# Reshaping a minibinder against Acinetobacter immunity protein 26

The starting design was a 66-residue minibinder with three helices, and its target was immunity protein 26 from Acinetobacter.

Target sequence: MAINKRIKRKEGDITLIKLSNNSFCYGRVLAAPLFAFYNLNTSQPLLDIDQIIGKNVLFKVWVMKHAITSSRWEIIGNRNLDSNLISFPLFFKQDMFTKEFAIYDSRTSLEISAGYDECKSLERAAVWEPEHIEDRLKDFFEGNANKWVESLKPKL

Starting binder sequence: MKFSDEELTNIVEALLEILLVGDTDPEEDKEIKQIIKSIFKQNPDFRFDSNYVFGSPAFIASVQEQ

In silico complex, binder last:
Amino acid sequence: MAINKRIKRKEGDITLIKLSNNSFCYGRVLAAPLFAFYNLNTSQPLLDIDQIIGKNVLFKVWVMKHAITSSRWEIIGNRNLDSNLISFPLFFKQDMFTKEFAIYDSRTSLEISAGYDECKSLERAAVWEPEHIEDRLKDFFEGNANKWVESLKPKL
Amino acid sequence: MKFSDEELTNIVEALLEILLVGDTDPEEDKEIKQIIKSIFKQNPDFRFDSNYVFGSPAFIASVQEQ
């Protein structure tokens, strides 16, 4: 009988993300609940961790932990996080009623009033489902707009 | 006897935080998601402000559109 242990989210883990039988992307587990996703799309699984983490990061967003704990994204290795992955990115919020923008610092939970131009280059302070990340990655590498990214952009 | 919109917001936010960082397995997470769906179904006039950090915007939108 196989030991049935819970998979735990662990900082520094590298994940293999299968988009199709011939398309794979890669993520990195950062400080909870943050993930980074690499600018790397391969036709076969690449298991050489050092090649993966040597690529530029496309984006960092919050992702539901079941991406890991359900085994949806396979853990293929771990490396210590360097300083550019330990820092917390800024996000934006837009008030549902007033439509006013704020820059959100997740380290401190502080909100600073902002304008549209300051927010349009930031990710929205929102948590992503892993399957929507997969759609985003697929759309990016196929050169298409992604509906979740579009829905989360700041609105005038 | 009924929860206020503020109380419902606090409850949903707490459940979403468990889904995000809680020590729960996938089966427990499914149960929590079902509770959130039931809250929206039983409170059709309640509108959860998805501008808060917790929860998937697509998930929340789907349960609100019921």
């Amino acid at each position: 009988m196989a030991i049935n242990k819970r998979i735990k989210r662990k900082e520094g883990d590298i994940t293999l993300i299968k988009l199709s039988n011939n398309s794979f992307c890669y993520g990195r587990v950062l400080a909870a609940p943050l993930f980074a996703f690499y600018n790397l799309n391969t036709s076969q699984p690449l298991l050489d961790i050092d090649q993966i983490i040597g690529k530029n990061v496309l984006f960092k967003v919050w992702v539901m932990k079941h991406a890991i704990t359900s085994s949806r994204w396979e853990i293929i290795g771990n490396r210590n996080l360097d300083s550019n992955l330990i820092s917390f990115p800024l996000f934006f919020k837009q008030d549902m009623f007033t439509k006013e923008f704020a820059i959100y610092d997740s380290r401190t939970s502080l909100e600073i009033s902002a304008g549209y131009d300051e927010c349009k280059s930031l990710e929205r302070a929102a948590v992503w489902e892993p399957e929507h990340i997969e759609d985003r990655l697929k759309d990016f590498f196929e050169g298409n707009a992604n509906k979740w990214v579009e829905s989360l952009k700041p609105k005038l | 006897m009924k929860f206020s919109d503020e109380e419902l917001t606090n409850i949903v936010e707490a459940l979403l935080e468990i889904l995000l960082v809680g020590d729960t397995d996938p089966e427990e997470d499914k149960e929590i998601k079902q509770i959130i769906k039931s809250i929206f179904k039983q409170n059709p006039d309640f509108r959860f402000d998805s501008n808060y950090v917790f929860g998937s915007p697509a998930f929340i939108a789907s349960v609100q559109e019921q």

All structures and outcomes described here were computed, so they are plausible predictions that no experiment has checked.

At the end of the binder's first helix, L19 and L20 lay against a hydrophobic patch formed by target P33, M64 and V127. Target K65 was held by hydrogen bonds from binder T24 and the backbone of I18, L19 and G22, and by a salt bridge from binder D29. Further salt bridges joined binder D23 and E28 to target R6, and binder K33 to target E129. Later in the chain, binder V53 rested on target W62 and Y104, while binder A58, in the third helix, met target W148.

Each variant was made from the running best and compared with it.

## Q34E/F48R/Y52R

Q34E/F48R/Y52R gave a predicted gain and became the running best. In the loop before the third helix, binder Y52 had only grazed target A125, whereas R52 lay against target F97. Arginine's flat, charged end suits an aromatic ring, so this contact may have helped, although it was not tested alone. Binder positions 34 and 48 had no lasting target contact before or after. Elsewhere, binder L19 lost its hydrogen bond to target K65, and binder D23 its salt bridge to target K8.

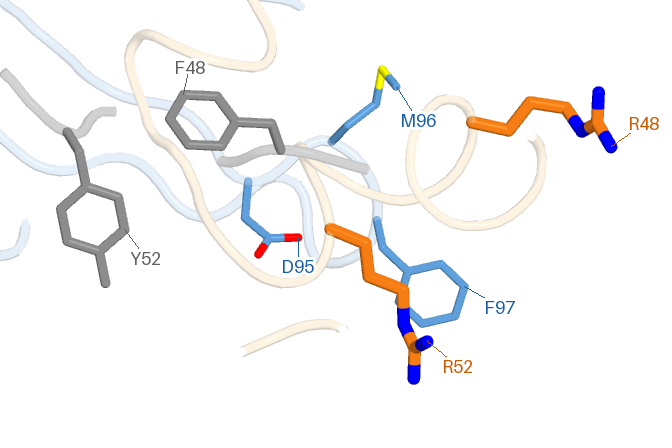
Binder Y52R and F48R near target D95, M96 and F97, with old side chains in gray, new ones in orange and target residues in blue. In every panel, a dashed line is a polar contact in that particular model; the text follows the consensus of the predictions, so the two can differ.

## R48F/N51I/Q64I

With R48F/N51I/Q64I, the design became a much poorer predicted binder. Binder N51 had touched target M96, while R48 in the same loop and Q64 in the third helix had no regular partner. The model could not place the variant reliably, so there were no new contacts to explain the loss.

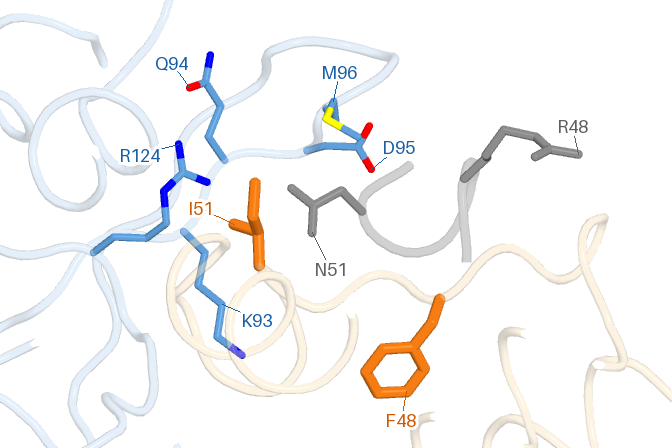
Binder N51I and R48F, overlaid on the earlier pose, near target K93, D95, M96 and R124.

## P26D

P26D was predicted to impair binding. In the binder's second helix, proline had rested on target T69 and S70. Aspartate kept the S70 contact and formed a hydrogen bond to T69. That bond may not have repaid the cost of drawing a charged group out of water, or of losing proline's rigidity near the start of a helix.

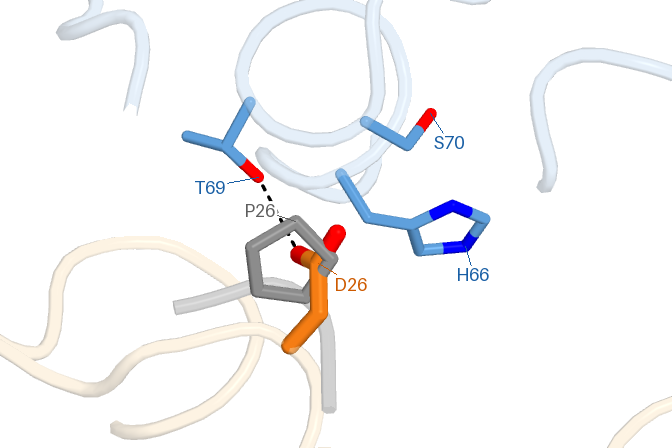
Binder P26D beside target H66, T69 and S70.

## L16I/P26D/Q64L

L16I/P26D/Q64L also brought a predicted loss. This time binder D26 only brushed target T69, giving up proline's closer fit. In the first helix, binder I16 lost the faint contact that leucine had made with target M64, and binder position 64 stayed out of the interface. P26D plausibly contributed, given its result alone.

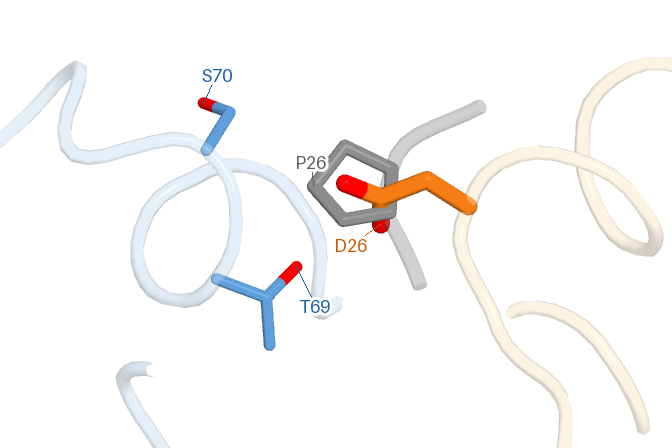
Binder P26D with target T69 and S70.

## E65K

E65K left predicted binding essentially unchanged and was not kept. Neither glutamate nor lysine at this position in the binder's third helix made a sustained target contact, which probably explains why reversing the charge mattered so little.

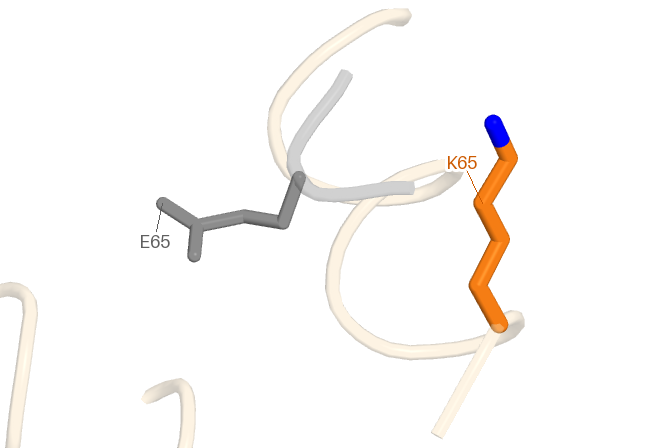
Binder E65K, with no target residue near enough to be drawn.

## P57S

P57S made the design more likely to bind, by the model, and was carried forward. In the running best, this proline just before the binder's third helix had no stable target contact, and serine only skimmed target L152. The clearer changes lay elsewhere: binder L20 gained contacts with target W62 and V63, and binder D29 with target H66. A more flexible loop may have let the rest of the binder settle more closely.

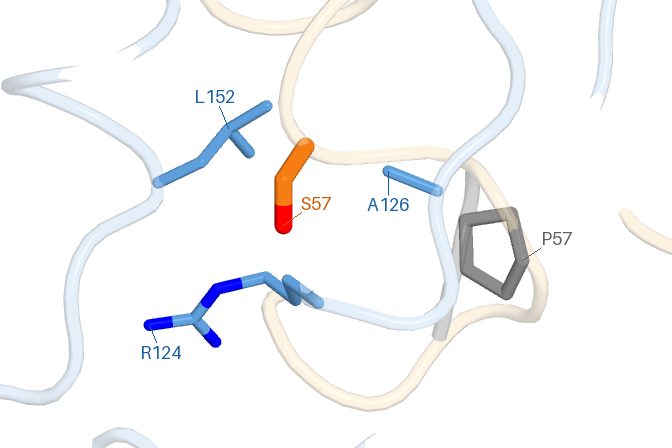
Binder P57S near target R124, A126 and L152.

## N51S/A58P/A61I

N51S/A58P/A61I produced a large predicted gain and became the running best. Binder A58 had been in only light contact with the target, but P58 nestled against target W128, H132, W148 and L152. A helical turn later, binder I61 reached target W148, which alanine had not engaged. In the loop, binder position 51 exchanged target M96 for D95.

The binder also shifted as a whole, and its S50 gained hydrogen bonds to target R124 and the backbone of M96. Fuller nonpolar cover of the aromatic patch is an appealing explanation, but the three substitutions came together and none can take sole credit.

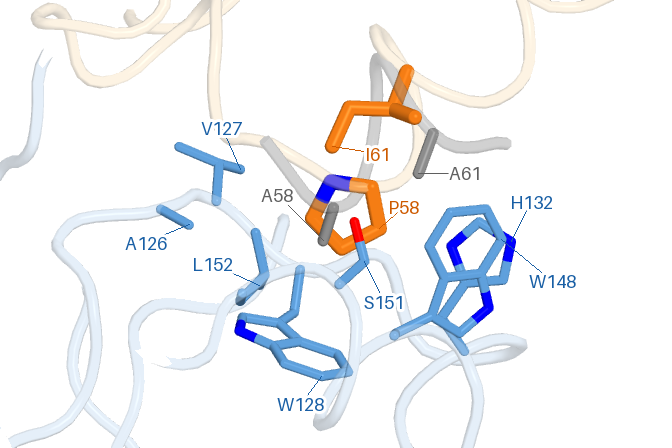
Binder A58P and A61I among target W128, H132, W148 and L152.

## P26D/S62E/Q64L

A large predicted loss followed from P26D/S62E/Q64L. Binder D26 again formed a hydrogen bond to target T69, and binder L64 found no partner. In the third helix, binder E62 kept serine's contact with target W148 and added a hydrogen bond to target H132, but it brought a negative charge close to target E129. That repulsion may have compounded the cost of P26D. Binder S50 also lost its hold on target M96.

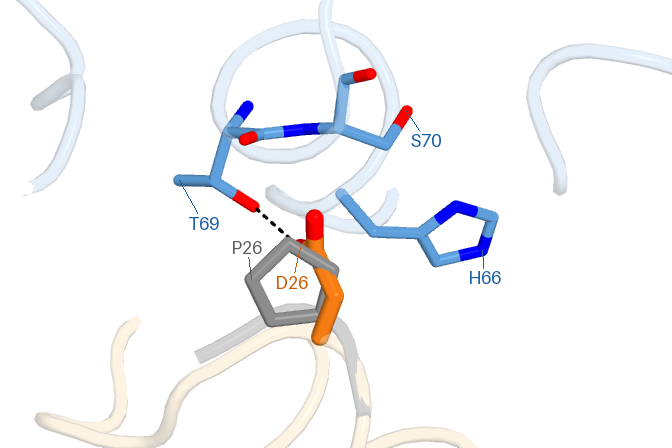
Binder P26D alongside target H66, T69 and S70.

## L19F/D29R/K33H

L19F/D29R/K33H was much less likely to bind, by the model, which found no trustworthy placement for it. Binder L19 had lain on target M64, while binder D29 and K33 had formed salt bridges with target K65 and E129, respectively. Arginine at 29 would put a positive charge near the target's lysine, and a mostly neutral histidine at 33 would pair less well with the glutamate. These are chemical inferences, and the bulkier F19 may also have mattered.

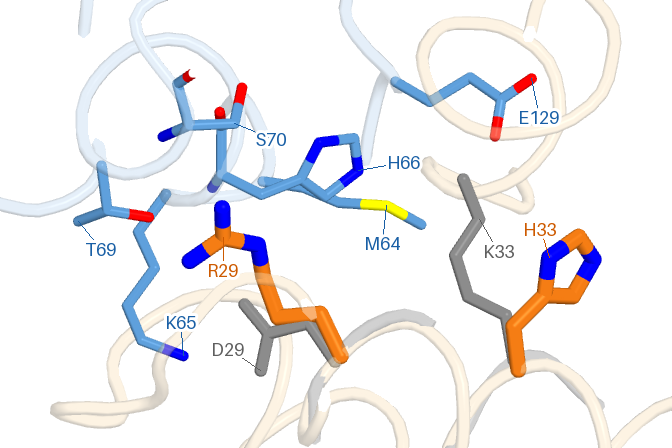
Binder D29R and K33H, overlaid on the earlier pose, near target K65, H66 and E129.

## K33I

On its own, K33I gave a poorer predicted binder. From the binder's second helix, lysine had made a salt bridge with target E129 and a hydrogen bond to target H66. Isoleucine could make neither and leaned on target M64 instead. The nonpolar contact apparently did not make up for the polar ones it replaced.

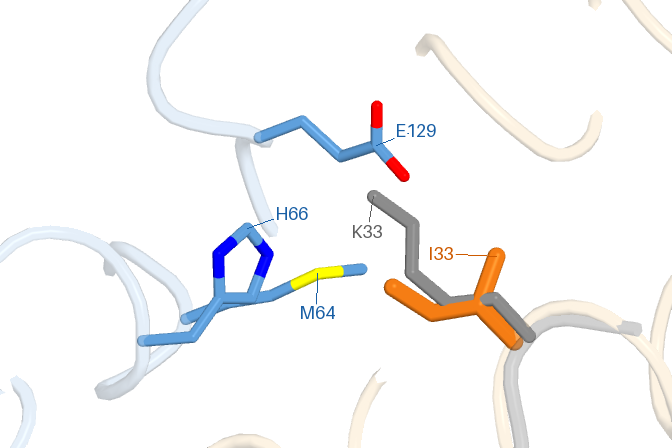
Binder K33I with target M64, H66 and E129.

## L20I/K33V/I61M

L20I/K33V/I61M was predicted to impair binding severely. Binder I20 still touched target P33 and V127 but no longer reached W62 and V63, perhaps because isoleucine branches closer to the backbone than leucine. Binder V33 traded lysine's polar bonds for contact with target M64, and binder M61 met target S151 in place of W148. The binder moved as well, separating its S50 from target M96 and R124, so the loss had several possible sources.

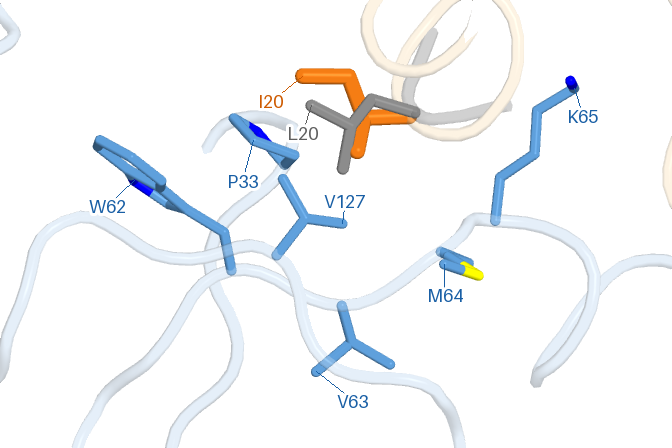
Binder L20I near target P33, W62, V63 and V127.

## L20M/S56A/S62R

The variant L20M/S56A/S62R was a much poorer predicted binder. Binder M20 kept most of leucine's contacts but missed target V63. In the loop, binder A56 lacked the hydroxyl with which serine had bonded to target R124. Binder R62 stayed on target W148 and gained a hydrogen bond to H132, yet the binder shifted and its S50 left target M96. Any benefit from the new bond was seemingly outweighed.

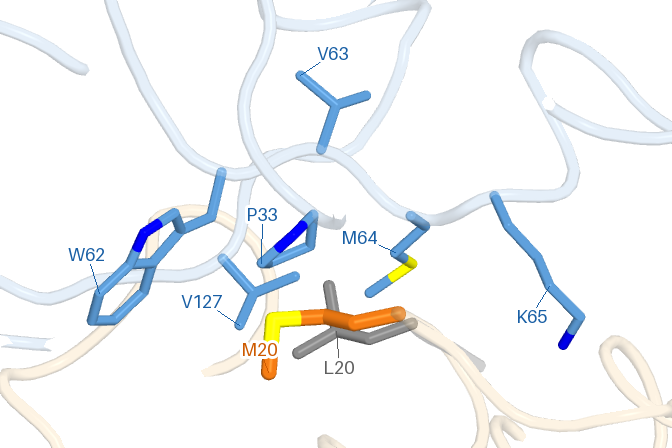
Binder L20M beside target P33, W62, V63 and V127.

## I18M/T24V/S62K

I18M/T24V/S62K led to a steep predicted loss, and its position on the target was too uncertain to interpret. Binder T24 and the backbone of I18 had both bonded to target K65, and binder S62 had touched target W148. Valine resembles threonine in shape but has no hydroxyl, which offers one possible cause.

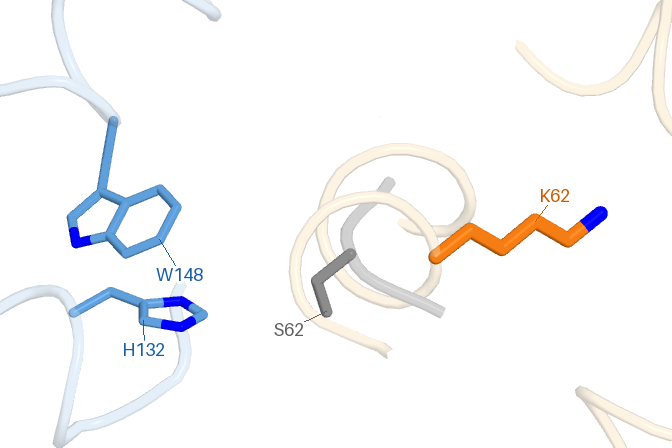
Binder S62K near target H132 and W148.

## G22Y/T24W/V53F

G22Y/T24W/V53F made binding far less likely in the model. In the loop after the binder's first helix, Y22 and W24 made only glancing contacts where glycine and threonine had hydrogen-bonded to target K65. Binder I18 lost its bond to that lysine too. In the later loop, binder F53 kept target W62 but lost valine's contacts with A125 and A126. The aromatic rings may simply have been too large for these close-fitting loops.

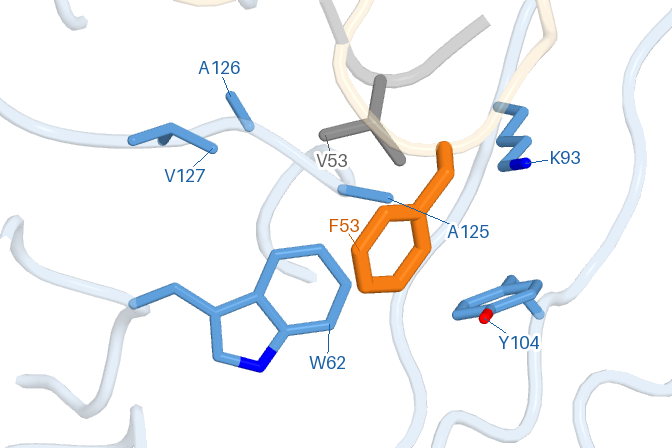
Binder V53F among target W62, Y104, A125 and A126.

## S56G

S56G resulted in a predicted loss. Binder S56 had lain against target R124 and hydrogen-bonded to it, whereas glycine merely brushed target L152. The backbone of binder S50 also let go of R124, and a new salt bridge from binder E65 to target K147 did not rescue the variant. As with the earlier variant containing S56A, the result suggests that serine's hydroxyl helped anchor the loop.

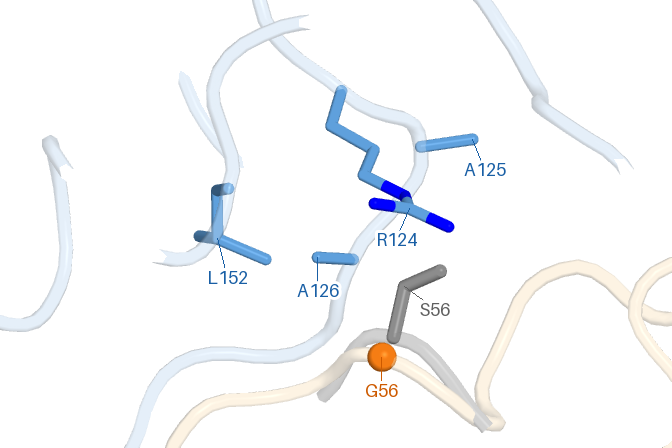
Binder S56G with target R124, A125, A126 and L152.

## I61L

Predicted binding stayed about level with I61L, so the running best kept its isoleucine. Both binder side chains rested on target W148, suggesting that the ring accepts either shape. Elsewhere, binder E65 gained a salt bridge to target K147, while binder S50 lost its backbone bond to target R124.

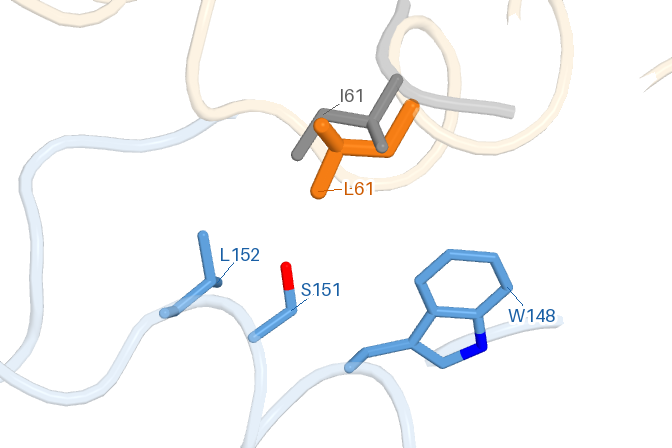
Binder I61L beside target W148, S151 and L152.

## V53A/F59Y/S62E

V53A/F59Y/S62E was predicted to impair binding greatly. Binder V53 had fitted against target W62, A125 and A126, but the shorter alanine only grazed K93 and A125. In the third helix, binder Y59 lost phenylalanine's contacts with target M64 and E129, and binder E62 no longer engaged target W148. All three positions lost packing, so no single substitution can be blamed.

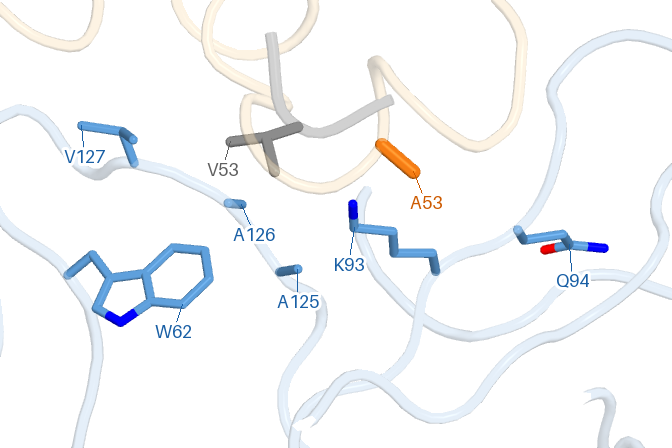
Binder V53A near target W62, K93, A125 and A126.

## The final design

The best design overall combined Q34E/F48R/Y52R, P57S and N51S/A58P/A61I. It was a much better predicted binder than the start, and its interface was modelled with confidence.

Final binder sequence: MKFSDEELTNIVEALLEILLVGDTDPEEDKEIKEIIKSIFKQNPDFRRDSSRVFGSSPFIISVQEQ

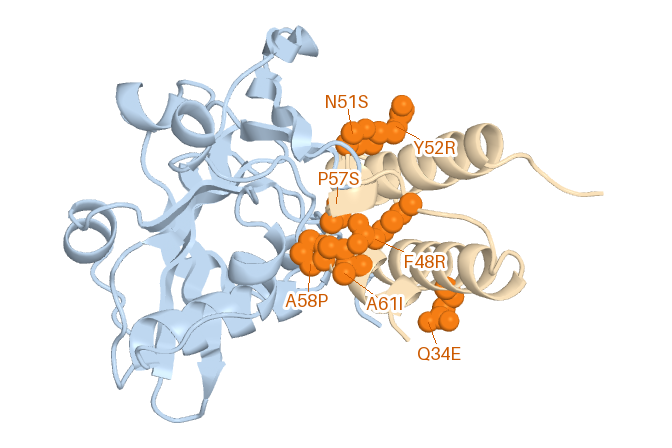
The whole final complex, with the target in pale blue, the binder in pale orange and side chains that differ from the start as orange spheres.

## What this target wants from a binder

The predictions favor well-fitted nonpolar side chains on two target surfaces. The first, around target P33, W62, V63, M64 and V127, took binder L19, L20, V53 and F59. Every variant that altered one of these fared much worse, though always with other substitutions present. The second, formed by target W128, H132, W148 and L152, was best served by proline at binder position 58 with isoleucine or leucine at 61.

Around those surfaces, the predictions favor matched polar partners. Target K65 was met by binder D29, T24 and the backbone of I18, L19 and G22, while target E129 and H66 paired with binder K33. Small hydrogen-bonding residues suited the loop before the third helix, where binder S50, S56 and S57 bonded to target M96, R124 and V127, respectively.

The clearest things to avoid, because each was tested alone, are aspartate for binder P26, isoleucine for K33 and glycine for S56. The combined variants also caution against bulky residues in the loop around target K65, a positive charge at binder position 29, and long charged side chains in place of binder S62. A new hydrogen bond or salt bridge was often not enough for a predicted gain, so the model favors adding close packing while keeping these polar anchors in place.